Refining a minibinder against a response regulatory domain

Target sequence: MTPRNSPSILIIEDDDQLQGLYQDLFTQVGYVVTLADSAQSGLQSARDTHPDFIILDIMLPGGQNGFDVLEQLKRDPQLKSIPVLVITNLDHQRDIALTIGAVDCLVKTDITPTDIMAKIKSYLPISSPTPSSG

Starting binder sequence: SPDEALLAEANPKTPEEASKLIQRMGVAFAANLMTLNNVEGLSYEEKRRIIEMRRRFLERIQRLVRGGEFADMLGFFERRLKQLLEELAAAQ

Backbone model:
Amino acid sequence: MTPRNSPSILIIEDDDQLQGLYQDLFTQVGYVVTLADSAQSGLQSARDTHPDFIILDIMLPGGQNGFDVLEQLKRDPQLKSIPVLVITNLDHQRDIALTIGAVDCLVKTDITPTDIMAKIKSYLPISSPTPSSG
Amino acid sequence: SPDEALLAEANPKTPEEASKLIQRMGVAFAANLMTLNNVEGLSYEEKRRIIEMRRRFLERIQRLVRGGEFADMLGFFERRLKQLLEELAAAQ
């Protein structure tokens, strides 16, 4: 049995540098992280792992469409309850993502990784030991 | 409603007009696509007509705005409209 009280996050992001950054950031705080780099692998990972939270970069390459991923997540009775935070480069995509069912949408140019972490902690609190390890 | 009239009748002439219309209508368009098949009191034919009106609106927009920042949103709308028709036909 994996740790029962360790919240799990699926990150759907094709950029290797961002994936590594998110994995390091969230794992250090105590989250269990799953990475997917495509629409298909993201949807399959959601079905396989049933994460507590999904971070979805709407800008997926190669004809893949992050809005389709978001819609499919929200249409699936087994997955629709999983909160999805959408990340985008484009302001006009925010309200569309919220309308499809994202719990929030952040525009990359307006935020830092620390802002993303704070947002995730508000939806998915984590019980960590007091910082004391050196 | 005013949004239904725009969907039926709007005929933008420039990319700027089409982009403005997408920005104005995009949220309402998306909301309709997410809820349409669950609307009580609409017949199959009424739902089909609503979907076709939106498809024609989307075609008018796409003639003027093909790529760039709206490509993913327009592609999603197009695929979702196709899915709605398939779902509607399957439920008949």
């Amino acid at each position: 049995m994996t740790p029962r009280n360790s919240p799990s996050i699926l990150i759907i992001e094709d950029d290797d540098q961002l994936q590594g950054l998110y994995q390091d950031l969230f794992t250090q705080v105590g989250y269990v992280v799953t990475l997917a780099d495509s629409a298909q692998s993201g949807l399959q990972s959601a079905r396989d792992t049933h994460p507590d939270f999904i971070i979805l970069d709407i800008m997926l390459p190669g004809g893949q469409n992050g809005f389709d991923v978001l819609e499919q997540l929200k249409r699936d009775p087994q997955l629709k309850s999983i909160p999805v935070l959408v990340i985008t480069n484009l302001d006009h995509q925010r309200d569309i993502a919220l309308t499809i069912g994202a719990v929030d949408c952040l525009v990359k140019t307006d935020i830092t990784p620390t802002d993303i972490m704070a947002k995730i902690k508000s939806y998915l609190p984590i019980s960590s030991p007091t910082p004391s390890s050196g | 409603s005013p949004d239904e009239a725009l969907l039926a009748e709007a005929n933008p002439k420039t990319p700027e007009e089409a982009s403005k219309l997408i920005q104005r209508m995009g949220v309402a368009f998306a909301a309709n696509l997410m809820t349409l098949n669950n609307v009580e009191g609409l017949s199959y034919e009424e739902k089909r007509r609503i979907i076709e009106m939106r498809r024609r609106f989307l075609e008018r927009i796409q003639r003027l705005v093909r790529g760039g920042e709206f490509a993913d949103m327009l592609g999603f709308f197009e695929r979702r409209l196709k899915q709605l028709l398939e779902e509607l036909a399957a439920a008949q």

The target was a response regulatory domain-containing protein from the Microgenomates group, possibly just one domain of it. The 92-residue binder lay across a site where the target's hydrophobic Phe67, Ile96 and Ile100 were bordered by polar Asn65, Asp68, Glu71, Arg75, His92 and Asp95. The binder met it with its second and fourth helices and the loop preceding the fourth. All structures here were computed, so read every effect on binding as a prediction, never a measurement.

The first mutant was Phe77Trp, in the binder's fourth helix, where the phenylalanine only grazed the target's Ile96. It ranked far worse than the starting design. No reliable complex emerged, perhaps because the larger ring did not fit.

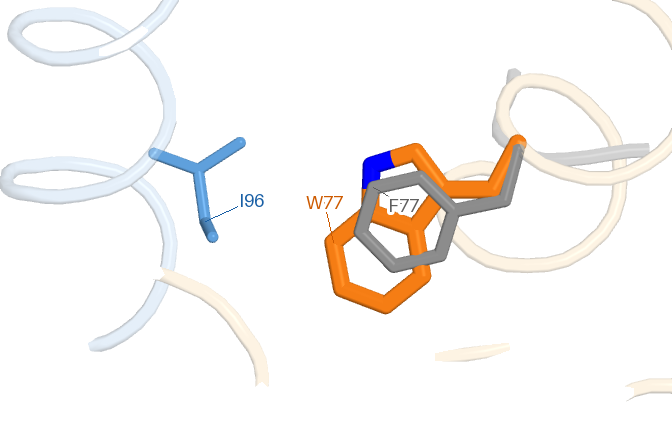
Phe77Trp overlaid on the earlier pose near Ile96, with the old side chain gray, the new one orange and the target blue. Dashes in these pictures mark polar contacts in a single prediction; the text follows the consensus of the predictions, so the two can differ.

Next came Asp72Ser + Arg80His + Gln83Trp. Asp72 had touched the target's Asn65 and Phe67, Arg80 had formed a salt bridge with its Glu71, and Gln83 had hydrogen-bonded to its Arg75. Predicted affinity was far lower. The placement became uncertain, plausibly because several polar contacts were disturbed together.

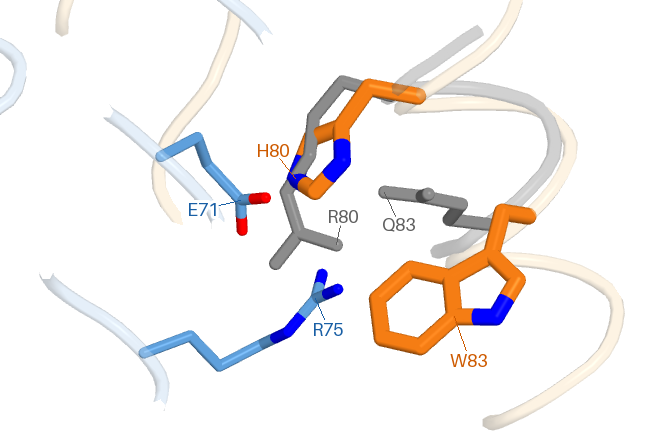
Arg80His + Gln83Trp overlaid on the earlier pose, beside target Glu71 and Arg75.

Val27Ala + Gly75Glu + Arg79Gly changed a valine resting against the target's Asp95, a glycine skimming its Asn65, and an arginine paired with its Asp68. This mutant came out far behind in the prediction, without a dependable pose. Lost packing, lost charge pairing or a weakened helix could each have contributed.

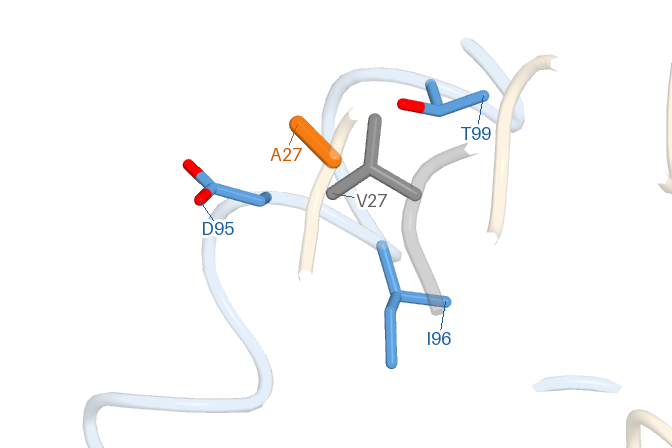
Val27Ala with target Asp95, Ile96 and Thr99.

Asp72Ala + Gly75Asn + Arg79Ala altered three binder residues lying by the target's Asn65, with Arg79 also bridging to its Asp68. The mutant was predicted to bind far worse. It could not be docked convincingly, and no single mutation could be blamed.

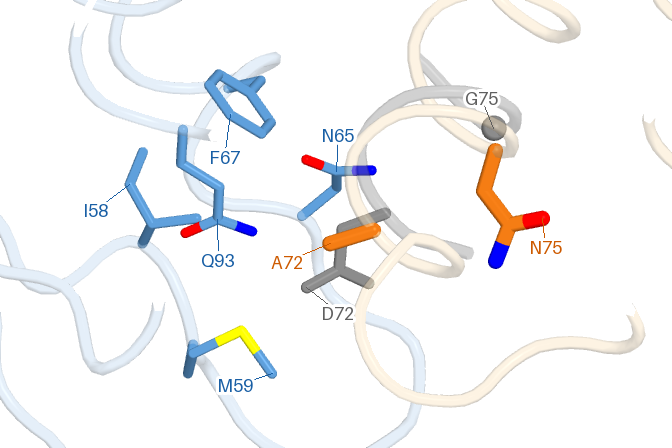
Asp72Ala + Gly75Asn near target Ile58, Met59, Asn65 and Phe67.

Asp72Glu lengthened, by one carbon, a residue that touched the target's Phe67 and shared a backbone hydrogen bond with its Asn65. It ranked better and became the running best. Glu72 kept both interactions and also lay against the target's Ile58, Met59 and Asn65, while binder Arg79 gained a hydrogen bond to the backbone of target Gly63. With the charge unchanged, extra reach was the likely benefit.

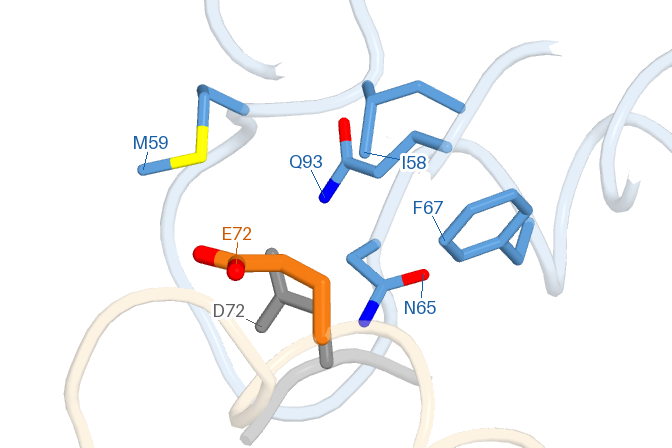
Asp72Glu with target Ile58, Met59, Asn65 and Phe67.

Gln83Glu added a charge to a residue that now only brushed the target's Glu71 and Arg75. Predicted affinity was lower than for the running best. Glu83 formed a salt bridge with Arg75 but also sat near the negative Glu71, and binder Arg79 lost its bond to target Gly63. Repulsion may have outweighed the new pairing.

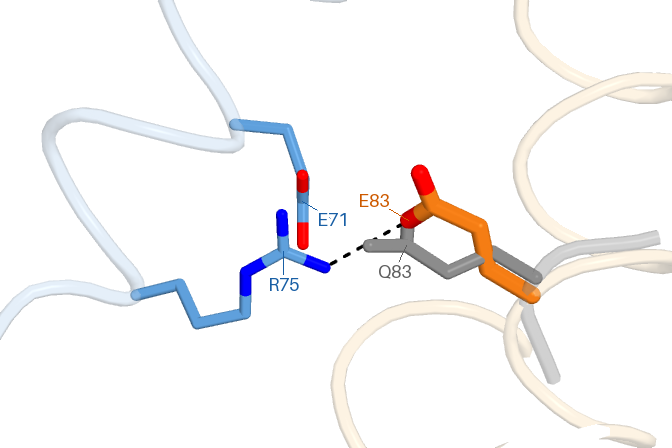
Gln83Glu with target Glu71 and Arg75.

Arg54Met + Ala71Lys + Gln83Glu combined that same mutation with changes at two binder positions lacking steady target contact. The mutant came out far ahead in the prediction and became the running best. None of the new side chains consistently touched the target. Instead, contacts along the binder's second helix shifted: Gln23 met the target's His92, Val27 its Ile96 and Leu33 its Glu71, while Ala30 left Ile96 and Met34 left Glu71. Binder Glu69 also let go of target Leu90. The effect seemed indirect, and no one mutation could be credited.

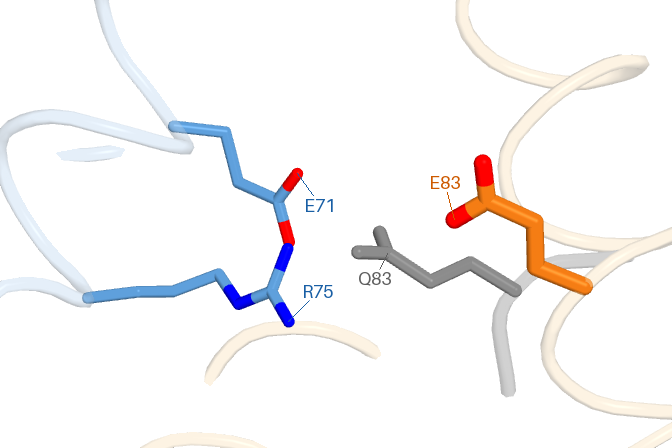
Gln83Glu, from the triple mutant, with target Glu71 and Arg75.

Glu72Leu put a hydrophobic side chain where glutamate lay against the target's Ile58, Met59, Asn65 and Phe67. It ranked about the same and was not kept. Leucine preserved those contacts and added target Leu90, though binder Arg79 lost its bond to target Gly63. Filling this space apparently did not require a negative charge.

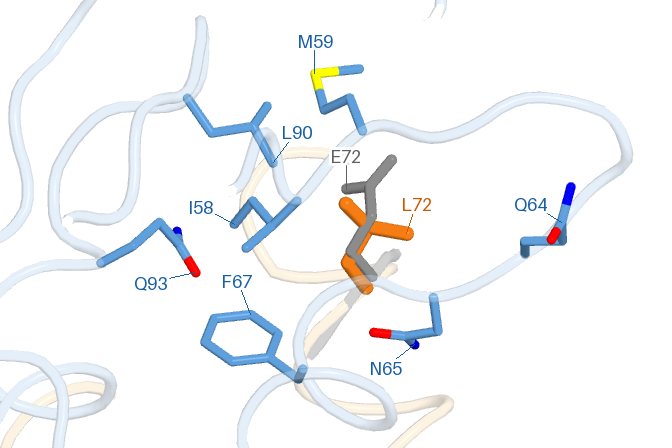
Glu72Leu with target Ile58, Met59, Asn65, Phe67 and Leu90.

Gln23Leu replaced a second-helix residue leaning on the target's His92. Predicted affinity was essentially unchanged, and the running best stood. Leucine only skimmed the target's His92 and Ile96, probably burying too little surface to matter.

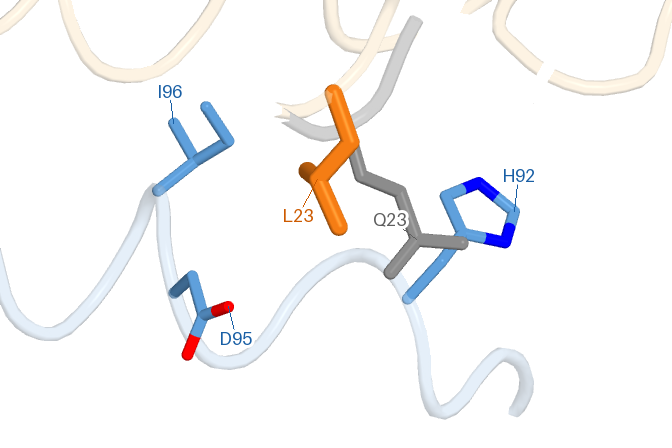
Gln23Leu with target His92, Asp95 and Ile96.

In Val27Met + Asn37Gln + Arg79Ile, the valine had touched the target's Asp95 and Ile96, the asparagine its Glu71 and Arg75, and the arginine its Gly63 and Asp68. This combination ranked far worse. With separate parts of the interface altered at once, no trustworthy arrangement remained to reveal the cause.

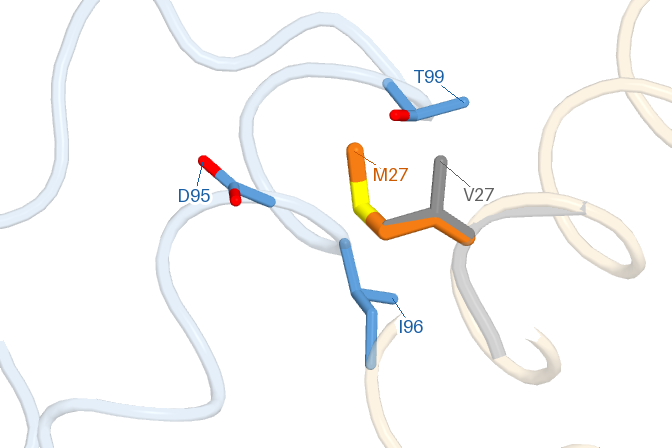
Val27Met overlaid on the earlier pose, beside target Asp95, Ile96 and Thr99.

Leu33Phe enlarged a side chain resting on the target's Glu71. The mutant was predicted to bind worse. The ring still touched Glu71, but binder Arg80 switched its salt bridge from that residue to target Asp68, and binder Asn37 lost contact with target Arg75. The added bulk probably unsettled these polar neighbors.

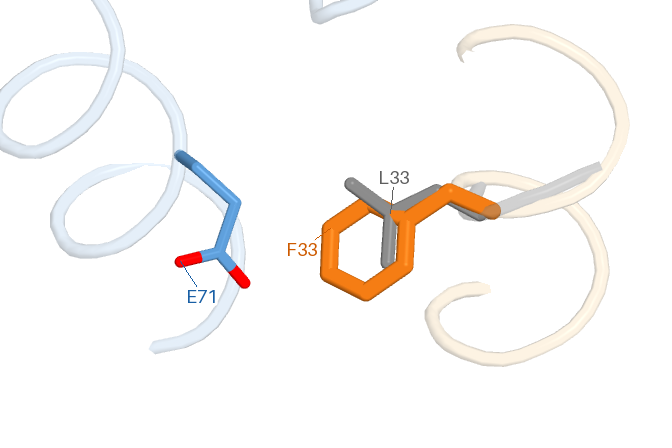
Leu33Phe with target Glu71.

Asn37Asp swapped an amide for an acid at a residue that hydrogen-bonded to the target's Glu71 and touched its Arg75. Predicted affinity was far lower. The binder took a different pose, leaving Asp37 without a lasting contact. Aspartate lacks the amide's hydrogen-bond donor and would likely repel Glu71.

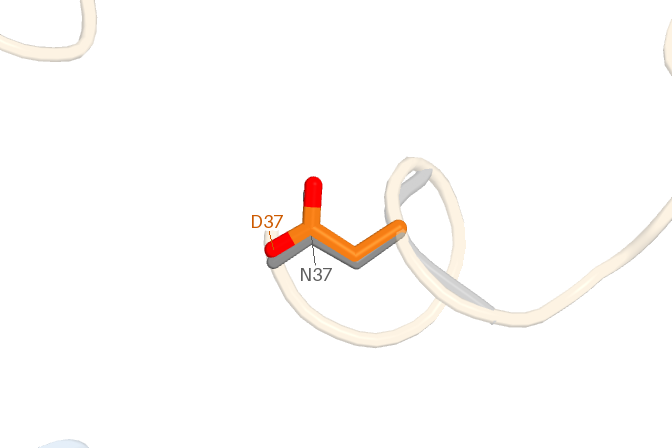
Asn37Asp, with the old binder laid onto the new pose and no target residue near enough to draw.

Glu72Lys reversed the charge nestled among the target's Ile58, Met59, Asn65 and Phe67. It came out far behind in the prediction, with no credible binding mode. Since glutamate and leucine both fitted, lysine's positive charge or greater length was the probable obstacle.

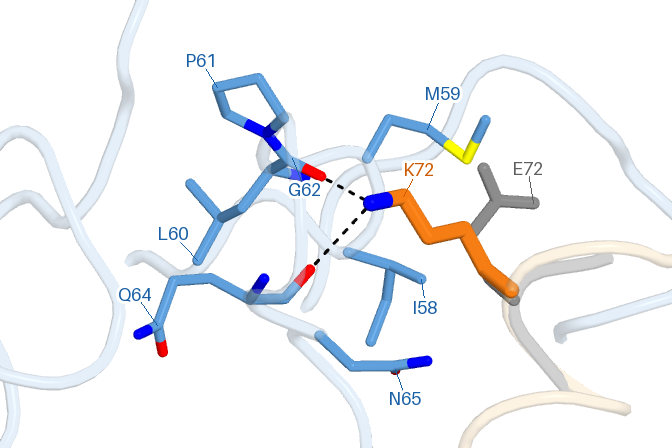
Glu72Lys with target Ile58, Met59, Gln64 and Asn65.

Phe70Tyr added a hydroxyl to the binder loop ring that sat against the target's His92. The mutant ranked level with the running best, which stayed. Tyrosine made the same contact, suggesting that the hydroxyl mattered little.

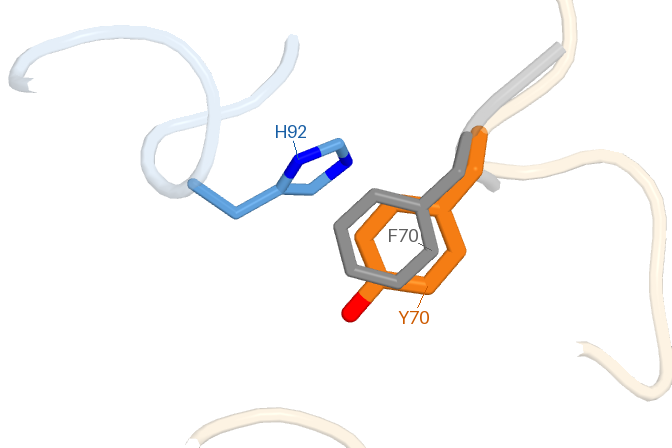
Phe70Tyr with target His92.

Phe70Val + Glu72Asp + Arg79Lys shortened the residues touching the target's His92, its patch around Met59 and Phe67, and its Gly63 and Asp68, respectively. This mutant was predicted to bind far worse. Val70 still touched His92 and Lys79 still paired with Asp68, but the Gly63 bond vanished and Asp72 fell short of target Ile58 and Met59. Binder Glu69 also lost its backbone bond to His92. Reduced reach was a plausible shared cause.

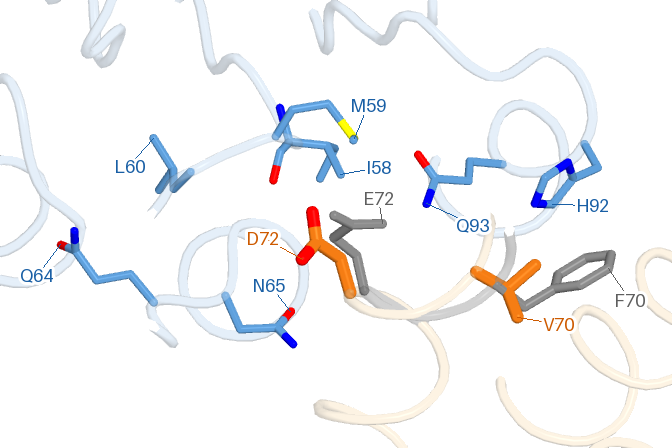
Phe70Val + Glu72Asp with target Ile58, Met59, Asn65 and His92.

Leu33Gly + Glu69Ser + Arg79Met replaced the leucine on the target's Glu71, the loop glutamate against its His92, and the arginine holding its Gly63 and Asp68. The result ranked far worse, and its position on the target was unresolved. Methionine cannot form a salt bridge and glycine tends to loosen helices, so either might have contributed.

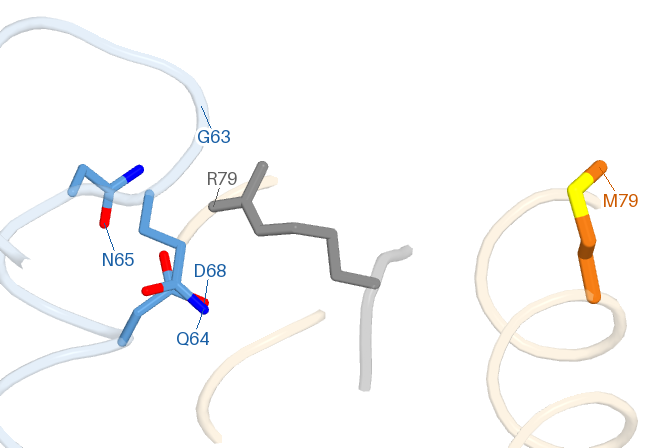
Arg79Met overlaid on the earlier pose, beside target Gly63, Gln64, Asn65 and Asp68.

Gln23Asn shortened the amide lying on the target's His92. The mutant was predicted to bind about equally well and was set aside. Asparagine hydrogen-bonded to the target's Asp95 instead, an apparently even trade at a tolerant position.

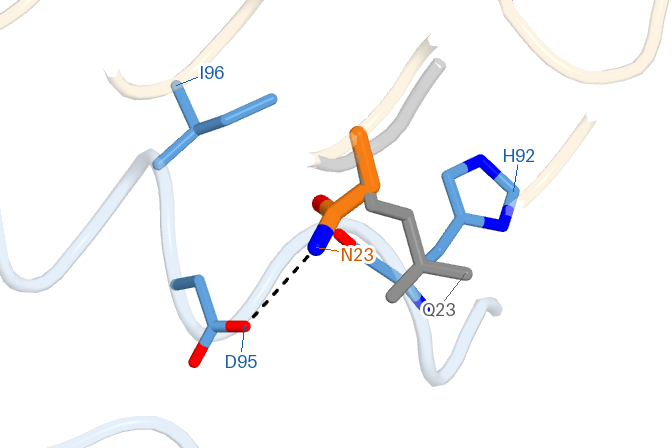
Gln23Asn with target His92, Asp95 and Ile96.

Gly26Asp introduced a side chain where the binder's second helix just brushed the target's Ile96. Predicted affinity was far lower, and no reliable pose was found. A charged group probably suited this close, hydrophobic spot poorly.

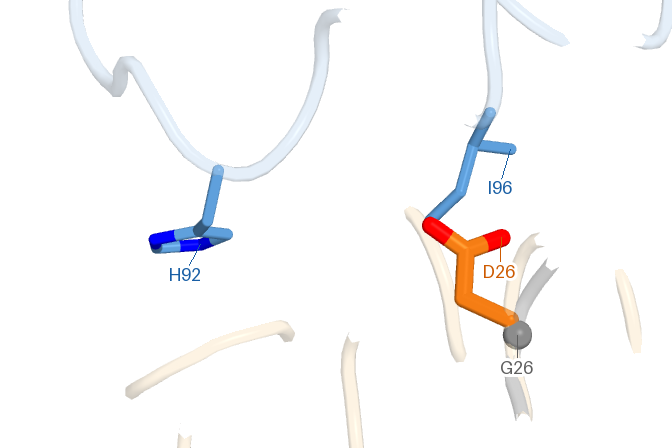
Gly26Asp overlaid on the earlier pose, beside target His92 and Ile96.

Glu69Ser + Phe76Trp + Arg79Phe changed the glutamate on the target's His92, the ring spanning its Phe67, Asp68, Glu71 and Ile100, and the arginine linking its Gly63 and Asp68. The mutant came out behind in the prediction. Trp76 retained the ring's contacts and hydrogen-bonded to Glu71, and Ser69 kept the backbone bond to His92. However, Phe79 found no steady partner, and binder Glu72 lost its packing against target Ile58 and Asn65. Those losses may have outweighed the added bond.

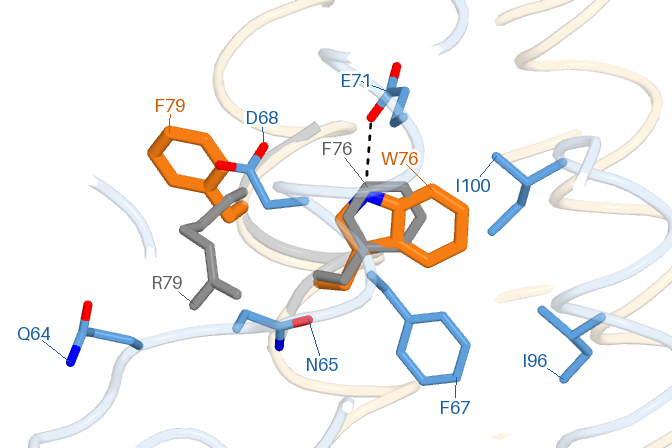
Phe76Trp + Arg79Phe with target Phe67, Asp68, Glu71 and Ile100.

The best design overall carried Arg54Met + Ala71Lys + Asp72Glu + Gln83Glu. It ranked far better than the start, and its interface was modeled with confidence.

Final binder sequence: SPDEALLAEANPKTPEEASKLIQRMGVAFAANLMTLNNVEGLSYEEKRRIIEMMRRFLERIQRLVRGGEFKEMLGFFERRLKELLEELAAAQ

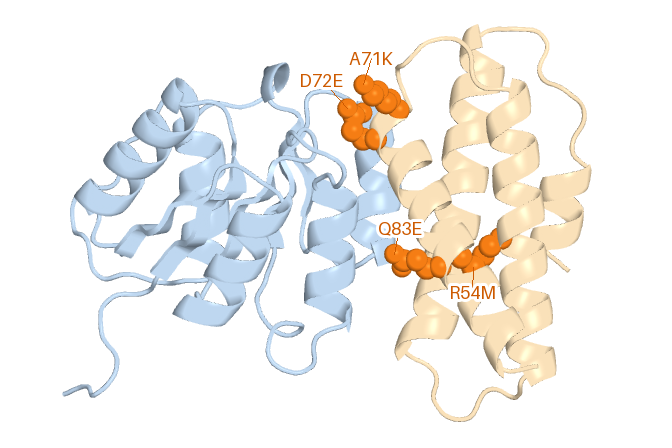
The final complex, with the target pale blue, the binder pale orange and side chains that differ from the start as orange spheres.

The predictions favored a hydrophobic center, with binder Val27, Ala30, Met34, Met73 and Phe76 covering the target's Phe67, Ile96, Thr99 and Ile100. Binder position 72 did best with glutamate or leucine, which reached the target's Ile58 and Met59, while position 70 accepted either phenylalanine or tyrosine against its His92. Binder position 23 was forgiving.

Around that center, the models favored partners for the target's acids: the binder's Asn37 amide and Arg80 for Glu71, and Arg79 for Asp68 and the Gly63 backbone. Every mutant lacking Arg79 ranked worse, though it was never changed alone. The predictions argued against aspartate at binder positions 26 and 37, lysine at 72, and added bulk at 33 and 77. They favored Glu83 only together with Met54 and Lys71, so residues away from the interface also deserved attention.